Designing a small binder for holo-[acyl-carrier-protein] synthase

A methionine, the very first residue of the target chain, lies at one edge of this site. Beside it run strands bearing leucines, valines and threonines. The target is holo-[acyl-carrier-protein] synthase from Actinomycetes, and the binder is a 92-residue miniprotein. All structures and binding outcomes here are computed estimates, and none has been measured.

Target sequence: MRLGVDLLSVSRFTPVAEHRRYRTLVFTATELAQAGELGTPRYAERLAGRFCVKEATCKLLGRGFGQGLRWRDIEVTNDPWGAPAVTLSGGAGRLAGEAGVEEIAVTLTHQADLVVAVAASPSGRCPSPYRPGRPEDGADQVIDPARDALEEVAALAAEVFGTSAAEVRAAESFAGGLGVSSSLTVELLARLEQRYGIRVPEPDFYRMTDLGRTYQVVARAARW

Starting binder: MSRRRRRRRRRRREFAELVDELAEALRAFVISALAEALAARREAGKNVIRRRLGGVELEFNPRSLSLSVHIDEDDDDDVEFLRALAEGLREA

Computed backbone of the complex, before any changes:
């Protein structure tokens, strides 16, 4: 049996849902079409719930942010009776097959500003450790950090994550070392793109797993 | 043929119902823990709440709003495991 859970603040997620770039990074066209009227509280609540289910499903599969799963490969829709259901594709589908995960029961519940999601499978085992693929299109180039720029990226991450810059620098990863929800990595992306006037390609966004890799992503997009 | 399909379908429905019960139990746990943390005005380092319920460890950080579940490998029936976890959360 495999189990994953996630917790999310709807109000904290709302900026992602209301920004076209960031909601299209996370959600499929089908998911967005089913969310209702843009700009309403219900729209943000629907998308926050679906993101929470995606995250619970990633945890069920034993994978954190940047470990080979894309949120759009975990599609959350509703069945004819209104219950949430997941459809896995791409890397998520392959991983589930390798782990013996055949069916995933998902659900979510709300109270006030919070959503809780659960994903469970009666079958499956711990999947193989994530093995990163090869870099593409200049992603293999290492850019030496400029001290002031690295410190600025660390300070922005610390502000978004609600921690100190020292803890950000010390952590081997945001997810494991700091316990950061993946929704905060989207917020970090938004802050970095705004601060430096850049647009990070989706494959590079999923490389933002720790301070060093986040700096490399920013430096590449800014052509430092 | 038909009898085997009905039994598998019944197990799937029961499993899904227990997943719903677990979600409600987790919601109640999180709300209670968050209210306690706010009332206590605790130091950041003492805000992380850990609970062990059989082969499951729950970790909740009310500052970051992060919730995680860690399951030990076990051989128990999946239905009975979920039922026990949901009941344990309600009693906590």
């Amino acid at each position: 049996m495999r189990l994953g859970v996630d917790l999310l603040s709807v109000s904290r997620f709302t900026p992602v849902a209301e920004h076209r770039r960031y909601r299209t990074l996370v959600f499929t066209a089908t998911e967005l079409a089913q969310a209702g009227e843009l700009g309403t509280p219900r729209y943000a609540e629907r998308l926050a719930g679906r993101f929470c289910v995606k995250e619970a499903t990633c945890k069920l599969l034993g994978r954190g942010f940047g470990q080979g799963l894309r949120w759009r490969d975990i599609e959350v829709t509703n069945d004819p009776w209104g219950a949430p259901a997941v459809t896995l594709s791409g890397g998520a589908g392959r991983l589930a097959g390798e782990a013996g995960v055949e069916e995933i029961a998902v659900t979510l519940t709300h109270q006030a500003d919070l959503v809780v999601a659960v994903a469970a499978s009666p079958s499956g085992r711990c999947p193989s450790p994530y093995r990163p693929g090869r870099p593409e299109d200049g992603a293999d180039q290492v850019i030496d950090p400029a001290r002031d720029a690295l410190e600025e990226v660390a300070a922005l991450a610390a502000e978004v994550f609600g921690t100190s810059a020292a803890e950000v620098r010390a952590a081997e990863s945001f997810a494991g070392g700091l316990g950061v929800s993946s929704s905060l990595t989207v917020e970090l992306l938004a802050r970095l793109e705004q601060r430096y006037g850049i647009r990070v390609p989706e494959p590079d966004f999923y490389r933002m797993t720790d301070l060093g890799r986040t700096y490399q992503v920013v430096a590449r997009a800014a052509r430092w | 043929m038909s009898r085997r399909r009905r039994r598998r379908r019944r197990r799937r429905r029961e499993f899904a119902e227990l997943v719903d019960e677990l979600a409600e139990a987790l919601r109640a746990f999180v709300i209670s823990a968050l209210a306690e943390a706010l009332a206590a005005r605790r130091e950041a380092g003492k805000n992380v709440i850990r609970r062990r319920l059989g082969g499951v460890e729950l970790e909740f950080n009310p500052r970051s709003l992060s919730l995680s579940v860690h399951i030990d490998e076990d051989d128990d029936d999946d239905v009975e495991f979920l039922r026990a976890l949901a009941e344990g959360l309600r009693e906590a």

The binder lays its first helix across the target's strands, with its own strands and second helix alongside. Edits are always in the binder, while names such as M1 denote target residues unless marked otherwise. Each mutant is compared with the working design, the best so far.

The first mutant changes F to W at position 15, a helix residue touching M1, A105, A120, S121 and P122, and F to W at position 60, a strand residue against L7. This is expected to hurt badly. No reliable bound arrangement emerges, perhaps because one or both larger rings lack room.

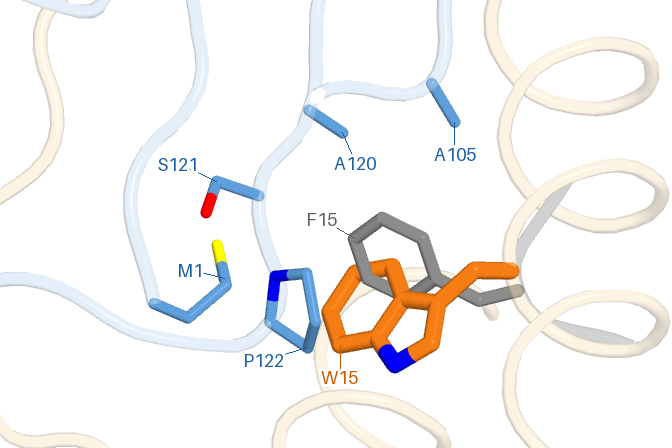
F to W at position 15 near M1, A105, A120, S121 and P122, with the old side chain gray, the new one orange and target residues blue. Throughout, dashed lines are the polar contacts of just the one model drawn; a bond that most other predictions lack is treated as absent in the text.

Next come L to K at position 22, which rests on L3 and V118, and E to N at position 24, which hydrogen-bonds to T109. The pair is predicted to diminish binding sharply, and the model cannot place the binder convincingly. Burying a charge against greasy side chains is a likely cost.

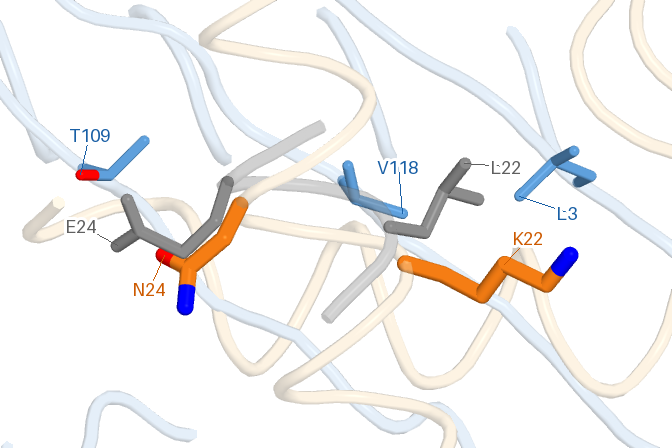
L to K at 22 and E to N at 24, overlaid on the earlier pose, with L3, T109 and V118.

In the binder's third strand, position 67 touches V5 and L7 and makes a backbone hydrogen bond with K59, while position 71 touches L3. Changing L to D at position 67 and I to L at position 71 is expected to hurt greatly. The complex becomes uncertain, plausibly because aspartate suits the nonpolar V5 and L7 poorly.

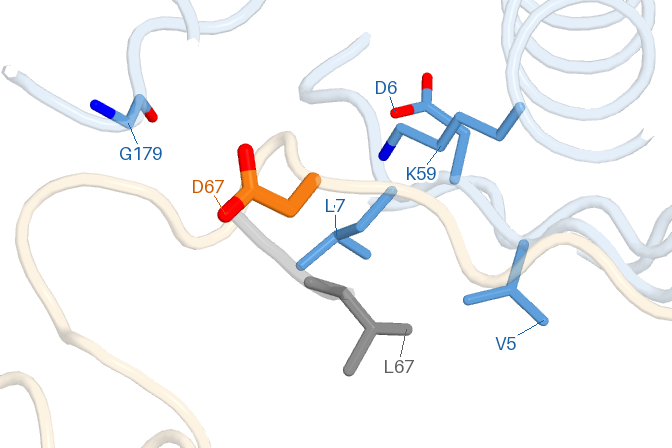
L to D at 67, overlaid on the earlier pose, with V5, L7 and K59.

Another mutant pairs V to M at position 19, on T107 and V118, with L to E at position 34, which grazes L114. These edits are predicted to diminish binding. Methionine reaches further, to A105, V106, A119 and A120, while glutamate finds no lasting partner. Binder F15, D20 and A23 each lose some packing, so the longer side chain may unsettle the helix.

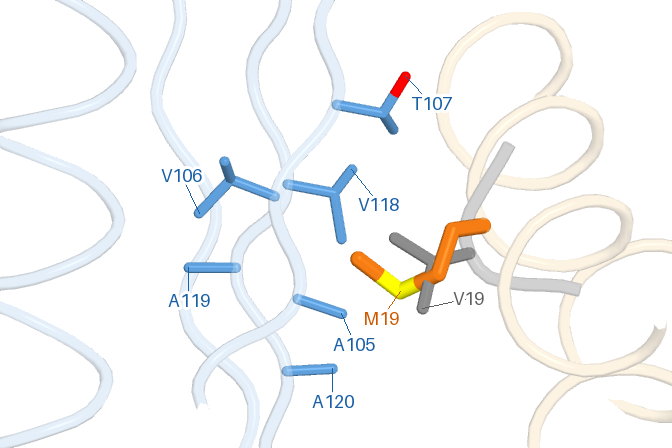
V to M at 19, with A105, T107, V118 and A120.

Now take R to L at position 27, where arginine hydrogen-bonds to T109 and Q111, with G to N at position 54, a loop residue off the interface. The combination is predicted to boost binding and becomes the working design. Leucine lies against T109, H110, Q111 and V116; the asparagine stays clear of the target. Nonpolar packing may outweigh the lost hydrogen bonds, including that of binder E24, though neither edit is tested alone.

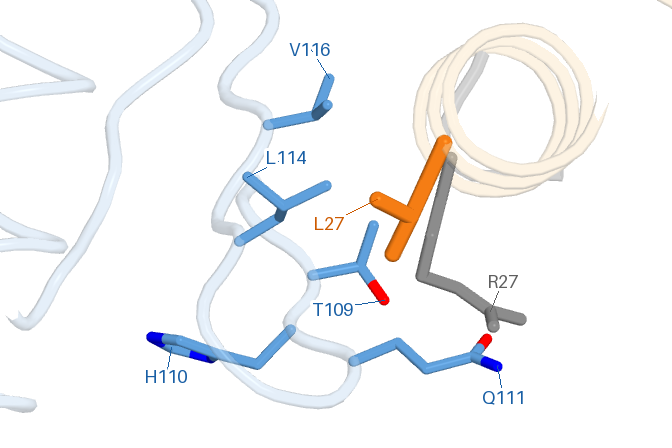
R to L at 27, with T109, H110, Q111 and V116.

The following mutant carries A to Q at position 23, against V118, E to A at position 73, near C126, and L to M at position 85, near L3. It is expected to hurt severely and yields no trustworthy complex. The latter two positions hardly meet the target, so crowding at 23 is a reasonable guess.

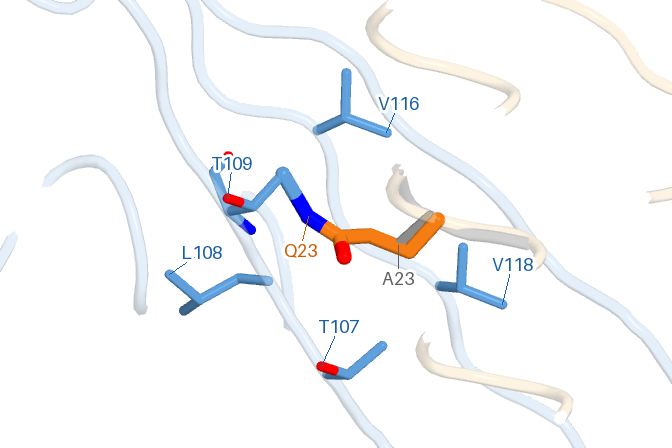
A to Q at 23, with T107, T109, V116 and V118.

Consider A to D at position 23, again starting from the V118 contact, with S to M at position 68, which brushes V5, and I to M at position 71, on L3. A steep loss of binding is predicted. Aspartate hydrogen-bonds to T107 and the L108 backbone, methionine 71 adds M1, and position 68 stays marginal. However, binder V19 leaves T107 and V118, suggesting that the new bonds come at the expense of a snug helix.

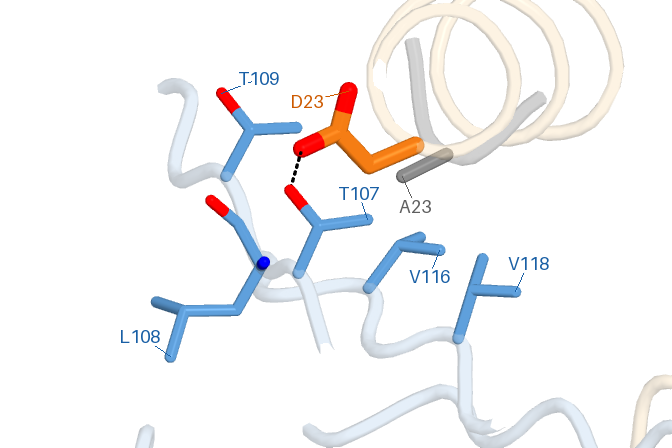
A to D at 23, with T107, L108, T109 and V118.

Around M1 and P122, one mutant combines F to L at position 15, D to P at position 78 and F to Q at position 81. All the old residues touch M1, and those at 15 and 78 also meet P122. The set is expected to help, and it carries forward into the working design. Leucine keeps A105, A120, S121 and P122, proline rests on M1, and glutamine loses contact. Binder R11, V19 and V79 gain P122, A105 and M1, respectively. This corner may settle better with less bulk, but the credit cannot be divided.

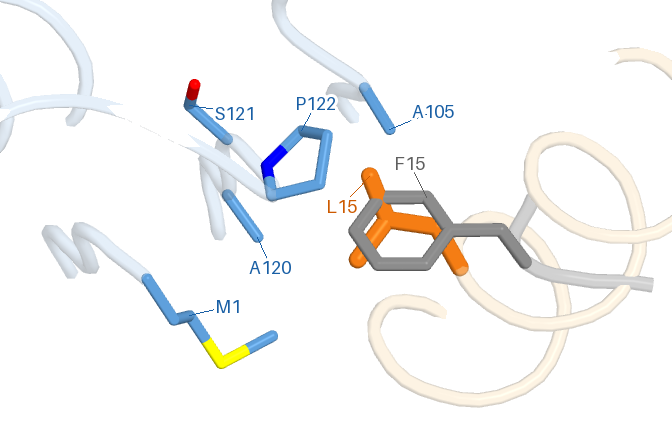
F to L at 15, with M1, A105, A120, S121 and P122.

Next are A to Y at position 23, on V118, S to K at position 68, at the fringe of V5, and V to M at position 69, on L3 and V5. They are predicted to diminish binding drastically, leaving the binder's placement unresolved. Like the other replacements at 23, tyrosine may simply be too large.

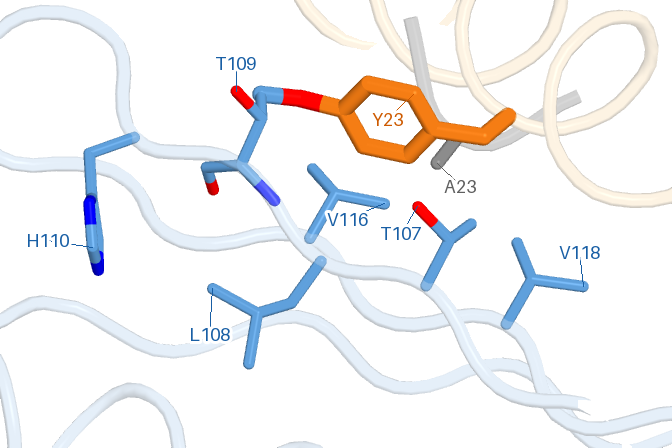
A to Y at 23, with T107, T109, V116 and V118.

A further mutant restores the ring beside A105 and P122 through L to F at position 15. It adds S to N at position 64, near F161, and V to L at position 69, on L3 and V5. Predicted binding is essentially unchanged, so the working design stays. Phenylalanine regains M1, asparagine remains peripheral, and leucine keeps valine's partners. Position 15 apparently accepts either F or L.

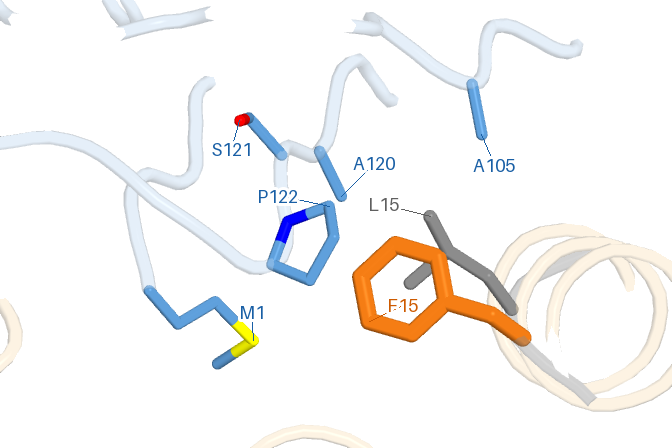
L to F at 15, with M1, A105, A120, S121 and P122.

Then come L to S at position 22, on L3 and V118, F to M at position 60, on L7, and L to G at position 82, on M1 and L3. Together they are expected to hurt a great deal. No dependable complex results, probably because so much nonpolar surface is gone, which could also weaken the binder's fold.

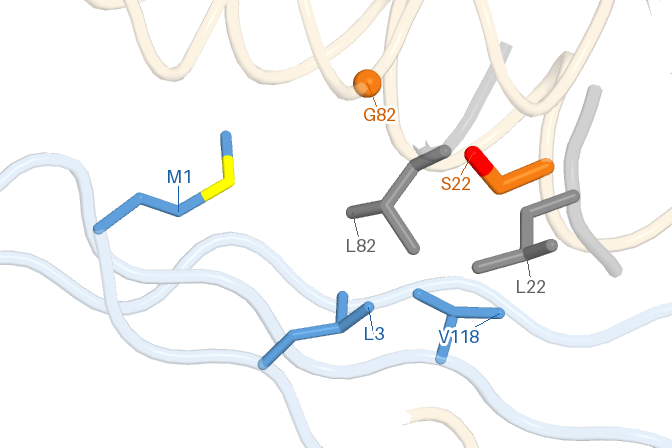
L to S at 22 and L to G at 82, with M1, L3 and V118.

Back in the third strand, L to G at position 65, which covers L7, accompanies V to L at position 69, on L3 and V5. This mutant is predicted to diminish binding. Glycine scarcely reaches L7, and binder A23 loses V118. Since leucine at 69 keeps its contacts and appears earlier in a neutral mutant, position 65 is the likelier cause.

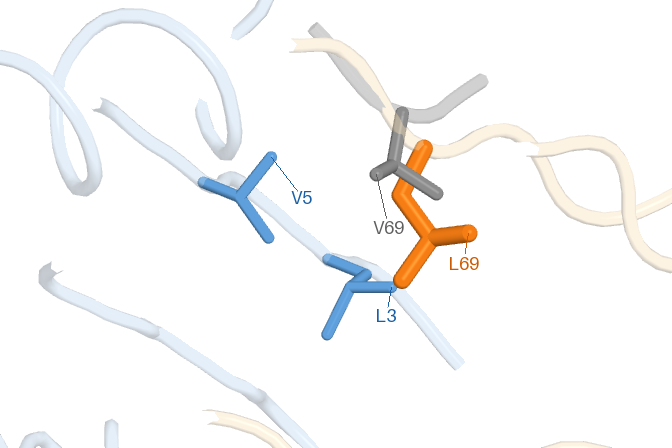
V to L at 69, with L3 and V5.

The edits E to R at position 24, S to G at position 66 and S to D at position 68 replace residues that only skim T109, G179 and V5, respectively. They are expected to make little difference and are not kept. Aspartate forms a salt bridge with K59, while the others remain marginal. Such a bridge may gain little over contact with water.

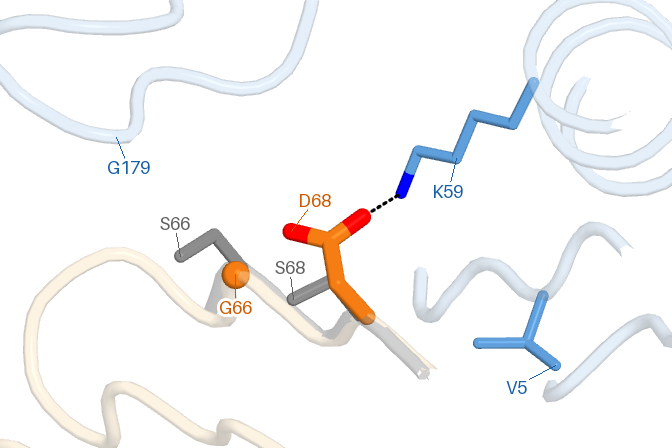
S to D at 68 and S to G at 66, with V5, K59 and G179.

Another mutant has I to M at position 31, on Q111, L to A at position 65, on L7, and E to D at position 73, near C126. It is expected to hurt. Methionine adds L114, aspartate drops its faint contact, and alanine largely lets go of L7. As with glycine, a short residue at 65 seems to leave L7 poorly covered.

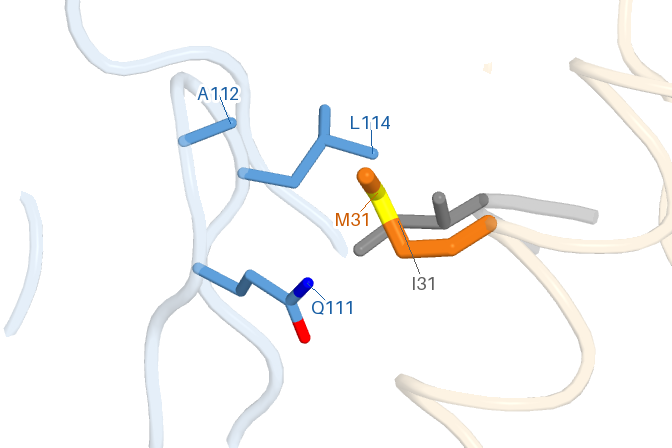
I to M at 31, with Q111, A112 and L114.

Within the first helix, take R to M at position 11, on P122, L to D at position 22, on L3 and V118, and L to F at position 27, which spans T109, H110, Q111, L114 and V116. These are predicted to diminish binding heavily, with no credible complex. Another polar residue at 22 is a likely culprit, although the ring at 27 could also clash.

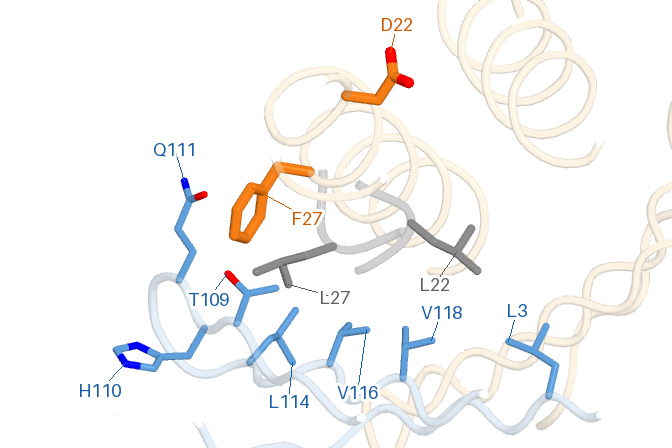
L to F at 27 and L to D at 22, overlaid on the earlier pose, with L3, T109, V116 and V118.

The best design overall is the eighth mutant, which differs from the start by binder L15, L27, N54, P78 and Q81 and is predicted to bind much better.

Final binder: MSRRRRRRRRRRRELAELVDELAEALLAFVISALAEALAARREAGKNVIRRRLNGVELEFNPRSLSLSVHIDEDDDDPVEQLRALAEGLREA

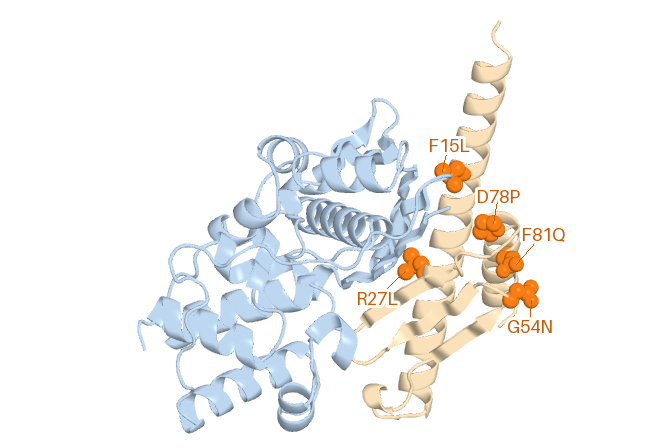
The whole final complex, with the target pale blue, the binder pale orange and the changed side chains as orange spheres.

For this target, the predictions favor closely fitted nonpolar side chains, though grouped edits leave each position's share uncertain. In the first helix, they favor L or F at 15 near A120 and P122, V at 19 and A at 23 against V118, L at 22 over L3, and L at 27 between T109 and V116. Binder F60, L65 and L67 cover L7, V or L at 69 meets L3 and V5, and binder P78, V79 and L82 surround M1. Polar links remain from binder R12 to E103 and from binder D20 to T107. The predictions disfavor polar residues at 22 or 67, anything larger than alanine at 23, tryptophans at 15 and 60 together, and shortening the side chain at 65.